Scientist: Our target is a bacterial BMC domain protein. Where is the nanobody meant to sit?

Colleague: On a site spanning a helix, neighbouring strands and adjoining loops. Nothing here has been assayed: the structures and all effects on binding are a model's predictions.

Scientist: The target sequence is: MNEALGMIETKGLVGSIEAADAMVKAANVTLVGKEHVGGGLVTVLVRGDVGAVKAATDAGAAAAQRVGELLSVHVIPRPHTEVETILPKNK

The starting nanobody is: QLQLVESGGGLVQAGGSMRLSCAASGSVSDYIDGWHRQAPGKQRELVAAISDESAEYDDSVKGRFTISRDNTKNTVYLQMNSLKVEDTAVYYCARLVLGPDSRRYWGQGTQVTVSS

Modelled complex:
């Protein structure tokens, strides 16, 4: 059963840390990965129920904007099985 | 339960150097570490952060402070050079843990006092 996936991309590590902290405080979600995608960009990933992921990403986006540069926010309510193969695997 | 313990703080003259250490107990597979500080009457602020791939610094400490970690000792360091009176604060290490029980863990803090 694939949980919803939330993603926040920021310029730099500071925004990603504050976003991630806010996400796990705001809802019952799990941080499942961090990705450095070049150019100083960092993406943090959470999973949980779709409602929890939406609440978490709203809180995380606000936190990222307060301390740094928010680039994107994405929620995938029902990730396709092939999305699972590209996520961090040691879950 | 993950615990973080800071050490290395104390009194230092302006222009001097000091190295803080943060020993982590507990095994975690993926995390991001940071050093924060809180000066009297001010909000706690992130000073430096480090992941497996990068380190970043607040502008007020760039070129003077270096964050590093030794994964074999599960320890994070903050090397502080060219210290200024305005660096006086309680310094806290923090670890943002990914995976099961995701959360940010905090140490108890260590006082750094920079005298002129």
């Amino acid at each position: 059963m694939n949980e919803a996936l939330g993603m926040i991309e920021t310029k730099g590590l500071v925004g990603s840390i504050e976003a991630a902290d806010a996400m796990v405080k705001a809802a019952n979600v799990t941080l499942v990965g961090k990705e450095h995608v070049g150019g100083g960009l960092v993406t943090v990933l959470v999973r949980g129920d779709v409602g929890a992921v939406k609440a978490a990403t709203d809180a995380g986006a606000a936190a990222a904007q307060r301390v740094g540069e928010l680039l994107s926010v994405h929620v995938i309510p029902r990730p396709h099985t092939e999305v699972e193969t590209i996520l961090p695997k040691n879950k | 339960q993950l615990q973080l313990v800071e050490s290395g703080g104390g009194l230092v003259q302006a222009g001097g150097s000091m190295r803080l250490s943060c020993a982590a107990s507990g095994s975690v597979s993926d995390y991001i570490d940071g050093w924060h500080r809180q000066a009297p009457g001010k909000q706690r602020e992130l000073v430096a952060a480090i992941s497996d791939e990068s380190a970043e610094y607040d502008d007020s400490v760039k070129g003077r402070f270096t964050i590093s970690r030794d994964n074999t000792k599960n320890t994070v360091y903050l090397q502080m050079n060219s210290l200024k009176v305005e660096d006086t604060a309680v310094y806290y290490c923090a670890r943002l843990v990914l995976g099961p029980d995701s959360r940010r863990y905090w140490g108890q803090g260590t006082q750094v006092t920079v005298s002129s």

Numbering runs sequentially along each chain, with no antibody scheme. Every mutation is in the binder, and each mutant is built on and compared with the best design so far, the reference. Is S102W predicted to be an improvement?

Colleague: No, a large step backward. In CDR3, S102 rests against target T30 and L31 and hydrogen-bonds to the L31 backbone. The mutant cannot be placed reliably, perhaps because tryptophan removes the hydroxyl and crowds the strand.

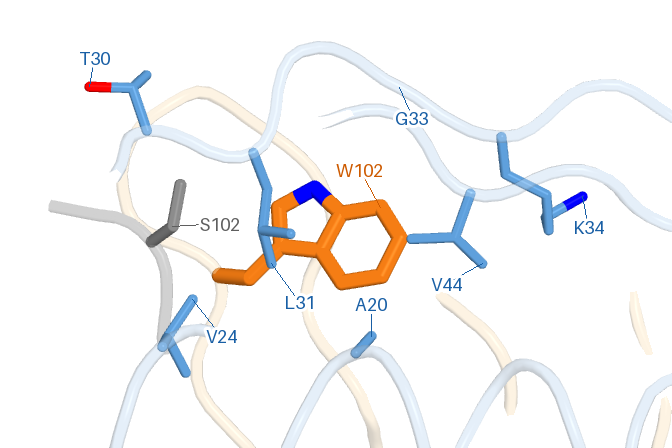
S102W is shown with the old side chain gray, the new one orange and target residues, including V24, T30 and L31, blue. These views use one predicted model apiece and draw its polar contacts as dashes; some don't hold up in repeat predictions, and the text doesn't count them.

Scientist: Do E53D and L98D together sacrifice binding strength?

Colleague: Yes, predicted strength falls sharply. Binder E53 in CDR2 touches target H36, while L98 in CDR3 covers target L31, G33 and K34. The mutant's position is uncertain. Putting charge on that largely nonpolar patch may be costly, but neither mutation is isolated.

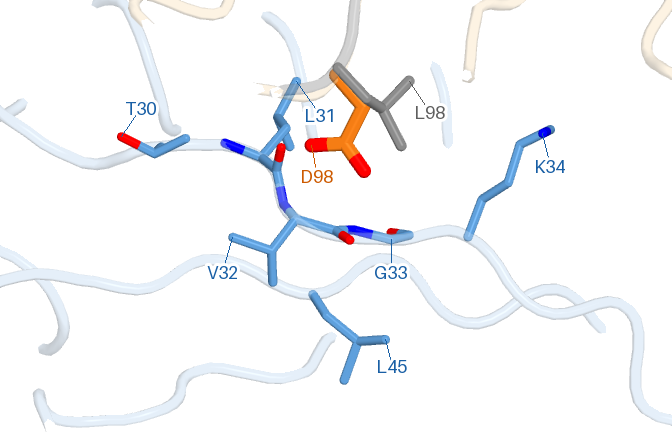
L98D is overlaid on the reference pose beside target L31, G33 and K34.

Scientist: Verdict on D30E with S51K?

Colleague: Strongly detrimental, by prediction. Binder D30 in CDR1 forms a salt bridge with target K34, and S51 in CDR2 touches target L13 and hydrogen-bonds to H36. No dependable complex emerges. Lysine might repel K34, or the longer glutamate might misalign the bridge.

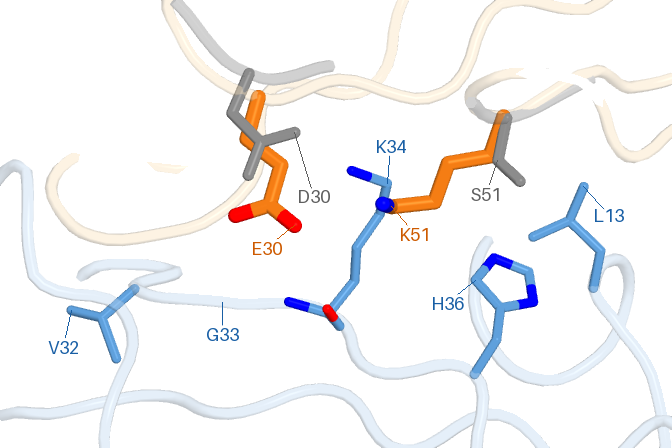
S51K and D30E are overlaid on the reference pose near target L13, K34 and H36.

Scientist: Does A49V with L98E make it bind better?

Colleague: No, it is predicted to bind worse. In CDR2, V49 keeps alanine's contact with target L13 and adds I17. Binder E98 still meets target L31 and G33 but leaves K34. The binder also loses the D30 salt bridge, I32's contact with target L13 and L96's with target I17. Either mutation could be responsible.

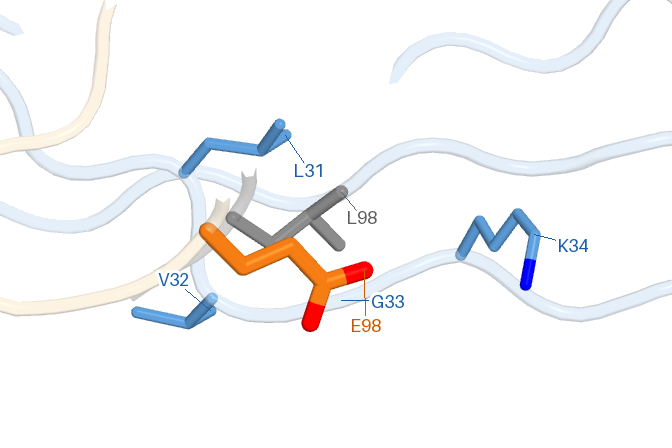
L98E is shown beside target L31, V32, G33 and K34.

Scientist: Is the mutant with E53D and S102V expected to beat the reference?

Colleague: No, it falls far behind, with no trustworthy placement. The shorter aspartate may lose target H36, and valine has no hydroxyl to offer the target L31 backbone. Their effects cannot be separated here.

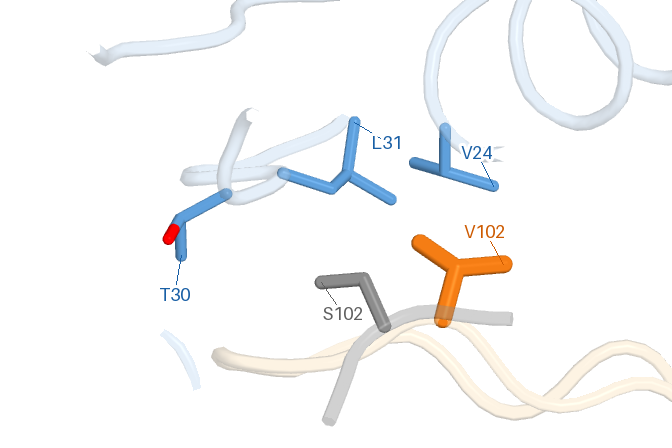
S102V is shown near target V24, T30 and L31.

Scientist: Do S54G and R104Q cost binding strength?

Colleague: Yes, predicted strength drops. Binder S54 in CDR2 only grazes target L13 and H36, and glycine grazes just L13. In CDR3, R104 forms salt bridges with target E18 and D21, whereas neutral glutamine merely rests against D21. The lost charge pairing is a plausible cause, though glycine may contribute.

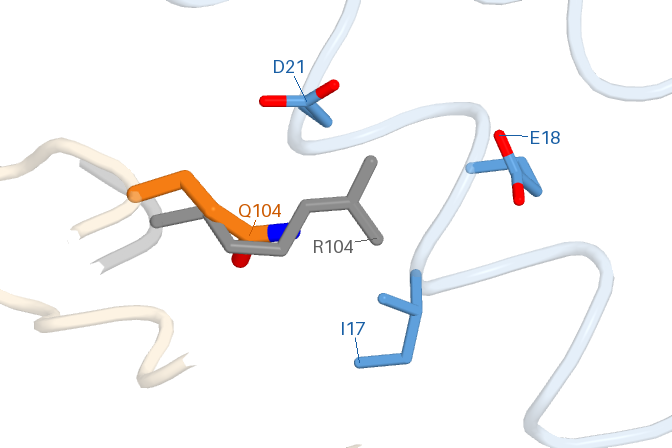
R104Q is shown beside target I17, E18 and D21.

Scientist: Your verdict on E53T plus L96Y?

Colleague: Very detrimental in the model. Binder L96 in CDR3 nestles among target I17, A20 and L31, where tyrosine may be too large. Threonine could also disturb the contact with target H36, but the mutant's geometry is too uncertain to tell.

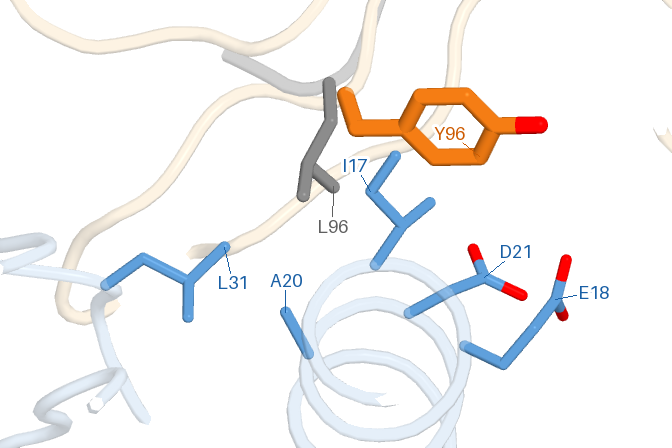
L96Y is overlaid on the reference pose among target I17, A20 and L31.

Scientist: Does I32L with S54I improve binding?

Colleague: Yes, predicted binding goes up, and this becomes the reference. In CDR1, L32 keeps target I17 and K34 but gives up L13. Binder I54 lies against target H36, which serine only brushed, while E53 loses that contact. Binder S51 gains a hydrogen bond to target K34. Covering the histidine ring with a nonpolar side chain may help, but the credit belongs to the pair.

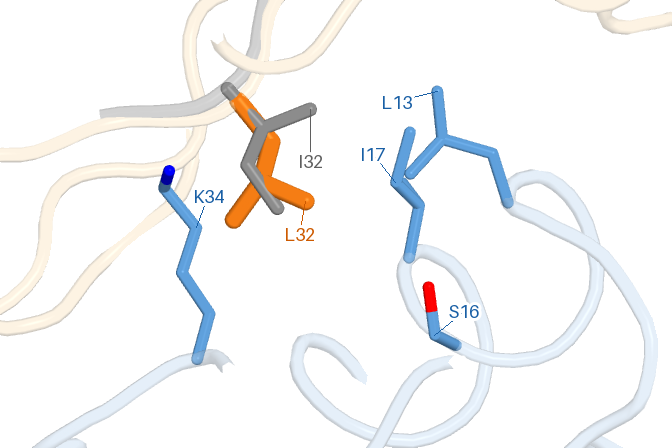
I32L is shown near target L13, I17 and K34.

Scientist: Is R104Y predicted to improve on this reference?

Colleague: No, it is a major setback, and no clear binding arrangement emerges. Tyrosine cannot replace arginine's salt bridges to target E18 and D21. As with glutamine, the result suggests that this acidic patch wants a positive partner.

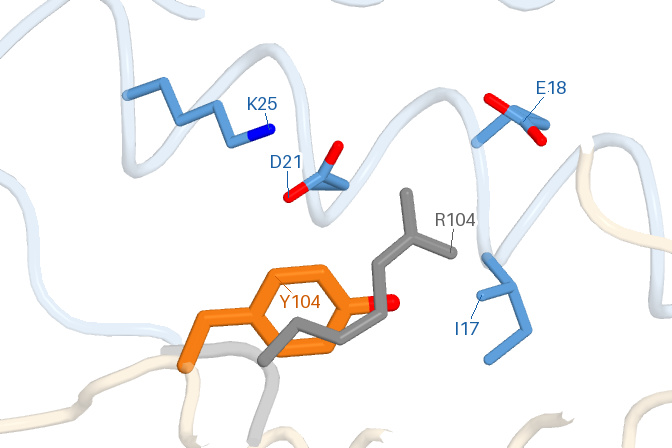
R104Y is shown beside target E18, D21 and K25.

Scientist: Does L96D sacrifice strength?

Colleague: Yes, a great deal of predicted strength. Leucine's contacts with target I17, A20 and L31 vanish, and aspartate sits near the like charge of target D21. Binder R104 gains a hydrogen bond to the target I17 backbone and is no longer close to positive K25, but apparently that cannot offset lost packing and added repulsion.

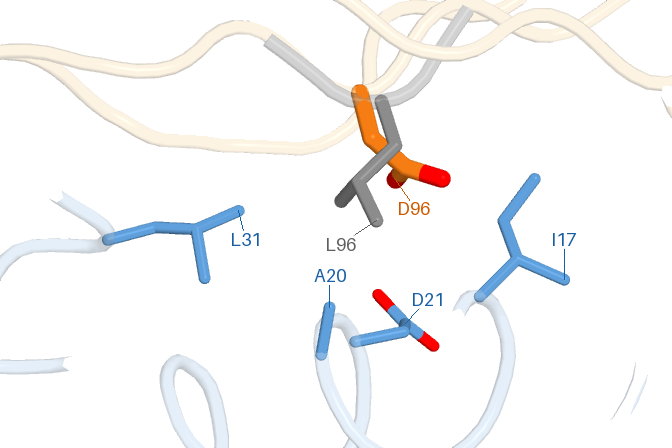
L96D is shown among target I17, A20, D21 and L31.

Scientist: Verdict on S102Y?

Colleague: Predicted to be severely detrimental, with no reliable docking. Serine approaches target L31 closely enough to bond with its backbone. Tyrosine also has a hydroxyl, but on a ring that probably cannot fit there.

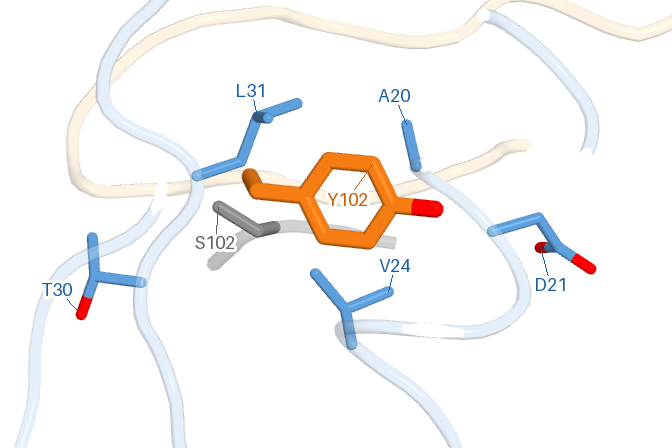
S102Y is shown near target V24, T30 and L31.

Scientist: Does Y31A make it bind better?

Colleague: Yes, predicted binding rises, and Y31A joins the reference. This CDR1 position only skims target K34, before and after. Elsewhere, binder L96 gains contact with target D21, but the contacts do not clearly explain the improvement.

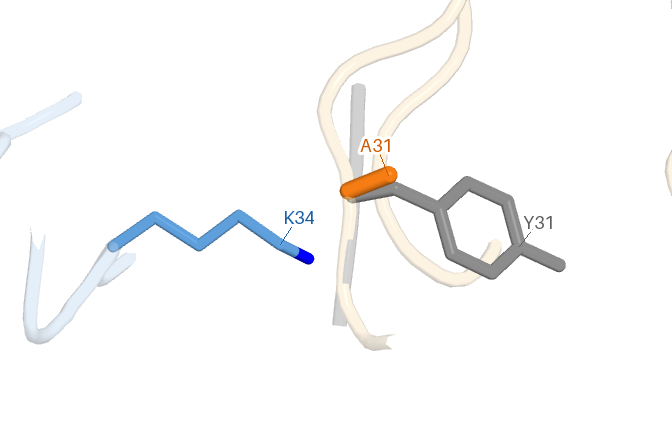
Y31A is shown beside target K34.

Scientist: Is L32S with S102F expected to be an improvement?

Colleague: No, a long step backward, leaving the binding geometry unresolved. Serine at 32 probably covers less of target I17 and K34 than leucine does, while phenylalanine at 102 adds bulk and cannot keep serine's hydrogen bond to target L31. Both could matter.

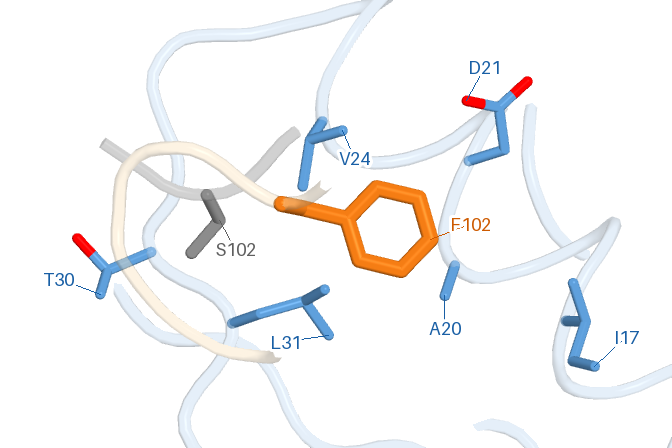
S102F is shown near target A20, V24, T30 and L31.

Scientist: Do I54Y and S102M give up binding strength?

Colleague: Yes, the computed loss is large, and the mutant has no convincing pose. Tyrosine may fit target H36 less well than isoleucine. Methionine, although flexible, lacks serine's hydroxyl for target L31. That fits the other results at 102, without isolating the cause.

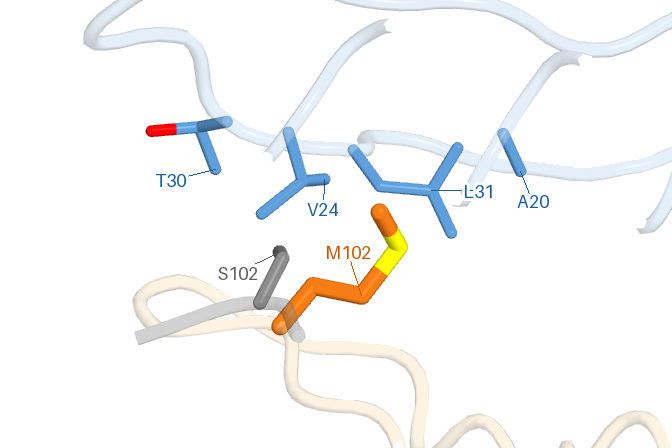
S102M is shown near target A20, V24, T30 and L31.

Scientist: What is the verdict on L32D with R103Q?

Colleague: Highly detrimental, the model predicts. Binder D32 still touches target I17 and K34 and even forms a salt bridge with K34. However, binder D30 and D52 lose their bridges to that lysine, and L96 loses target A20. The new acid may compete for K34 while sitting poorly beside nonpolar I17. Position 103 in CDR3 only brushes target V24 either way, though its mutation could contribute.

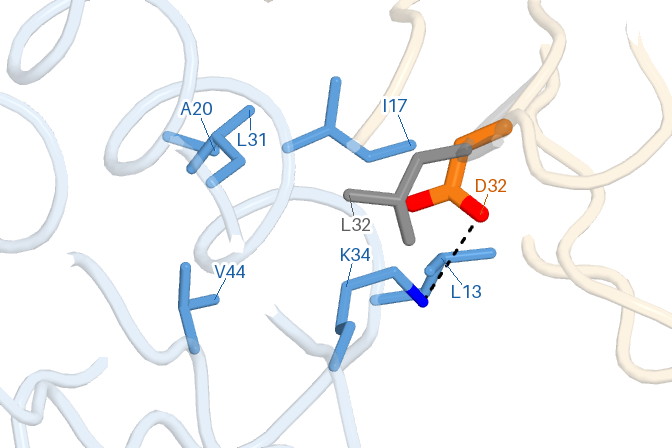
L32D is shown among target L13, I17 and K34.

Scientist: Does L32I with L98F make it bind better?

Colleague: Yes, predicted binding improves, and both are kept. Restoring I32 recovers target L13 alongside I17 and K34. Binder F98 covers target L31, G33 and K34 as leucine does, and its flat ring may suit the surface left open by glycine. Binder S51 loses its hydrogen bond to K34, and L96 loses target I17 and D21. Neither mutation can take sole credit.

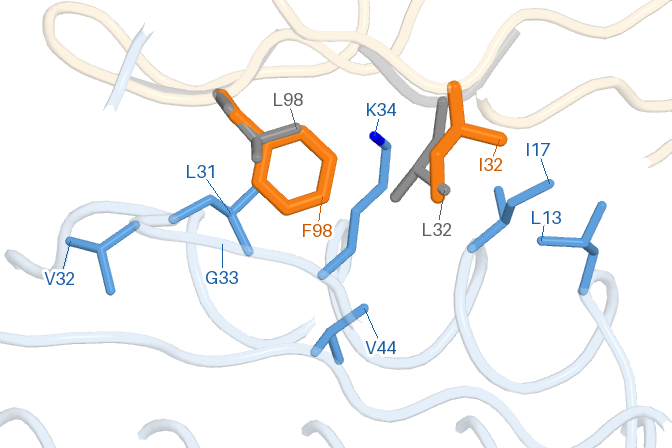
L98F and L32I are shown against target L13, I17, L31, G33 and K34.

Scientist: Which design is best overall?

Colleague: That one, which differs from the start by Y31A, S54I and L98F and is predicted to bind far better. Its sequence is: QLQLVESGGGLVQAGGSMRLSCAASGSVSDAIDGWHRQAPGKQRELVAAISDEIAEYDDSVKGRFTISRDNTKNTVYLQMNSLKVEDTAVYYCARLVFGPDSRRYWGQGTQVTVSS

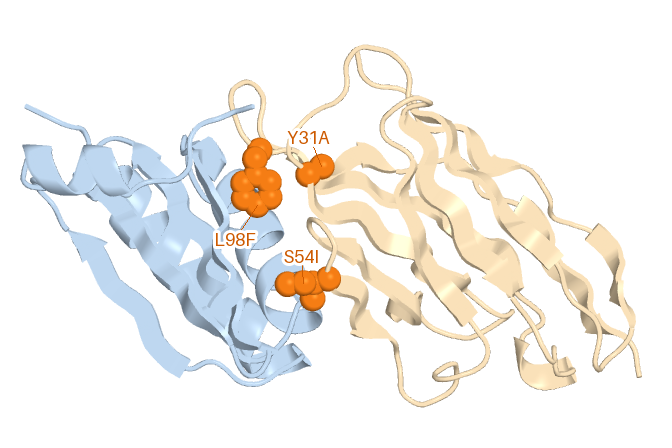
The whole final complex shows the target pale blue and the binder pale orange, with the side chains of Y31A, S54I and L98F as orange spheres.

Scientist: So what does this target want from a binder?

Colleague: The predictions favor nonpolar packing framed by well-placed polar contacts. The best combination puts binder I32 against target L13 and I17, L96 against A20 and L31, F98 over the strand around G33, and I54 on H36. Binder L46 and A49 cover target V14 and L13, and alanine is preferred to tyrosine at binder position 31.

For polar contacts, they favor binder R104 facing target E18 and D21, and the acids D30 and D52 pairing with target K34. Binder G99 and a small serine at 102 hydrogen-bond to the target L31 backbone, while binder S51 bonds to target H36 and E56 to the L13 backbone.

They argue against enlarging binder S102, removing the charge at 104 or placing an acid at 96. Acids at 32 or 98 and tyrosine at 96 also look unfavorable, although that evidence comes only from paired mutations.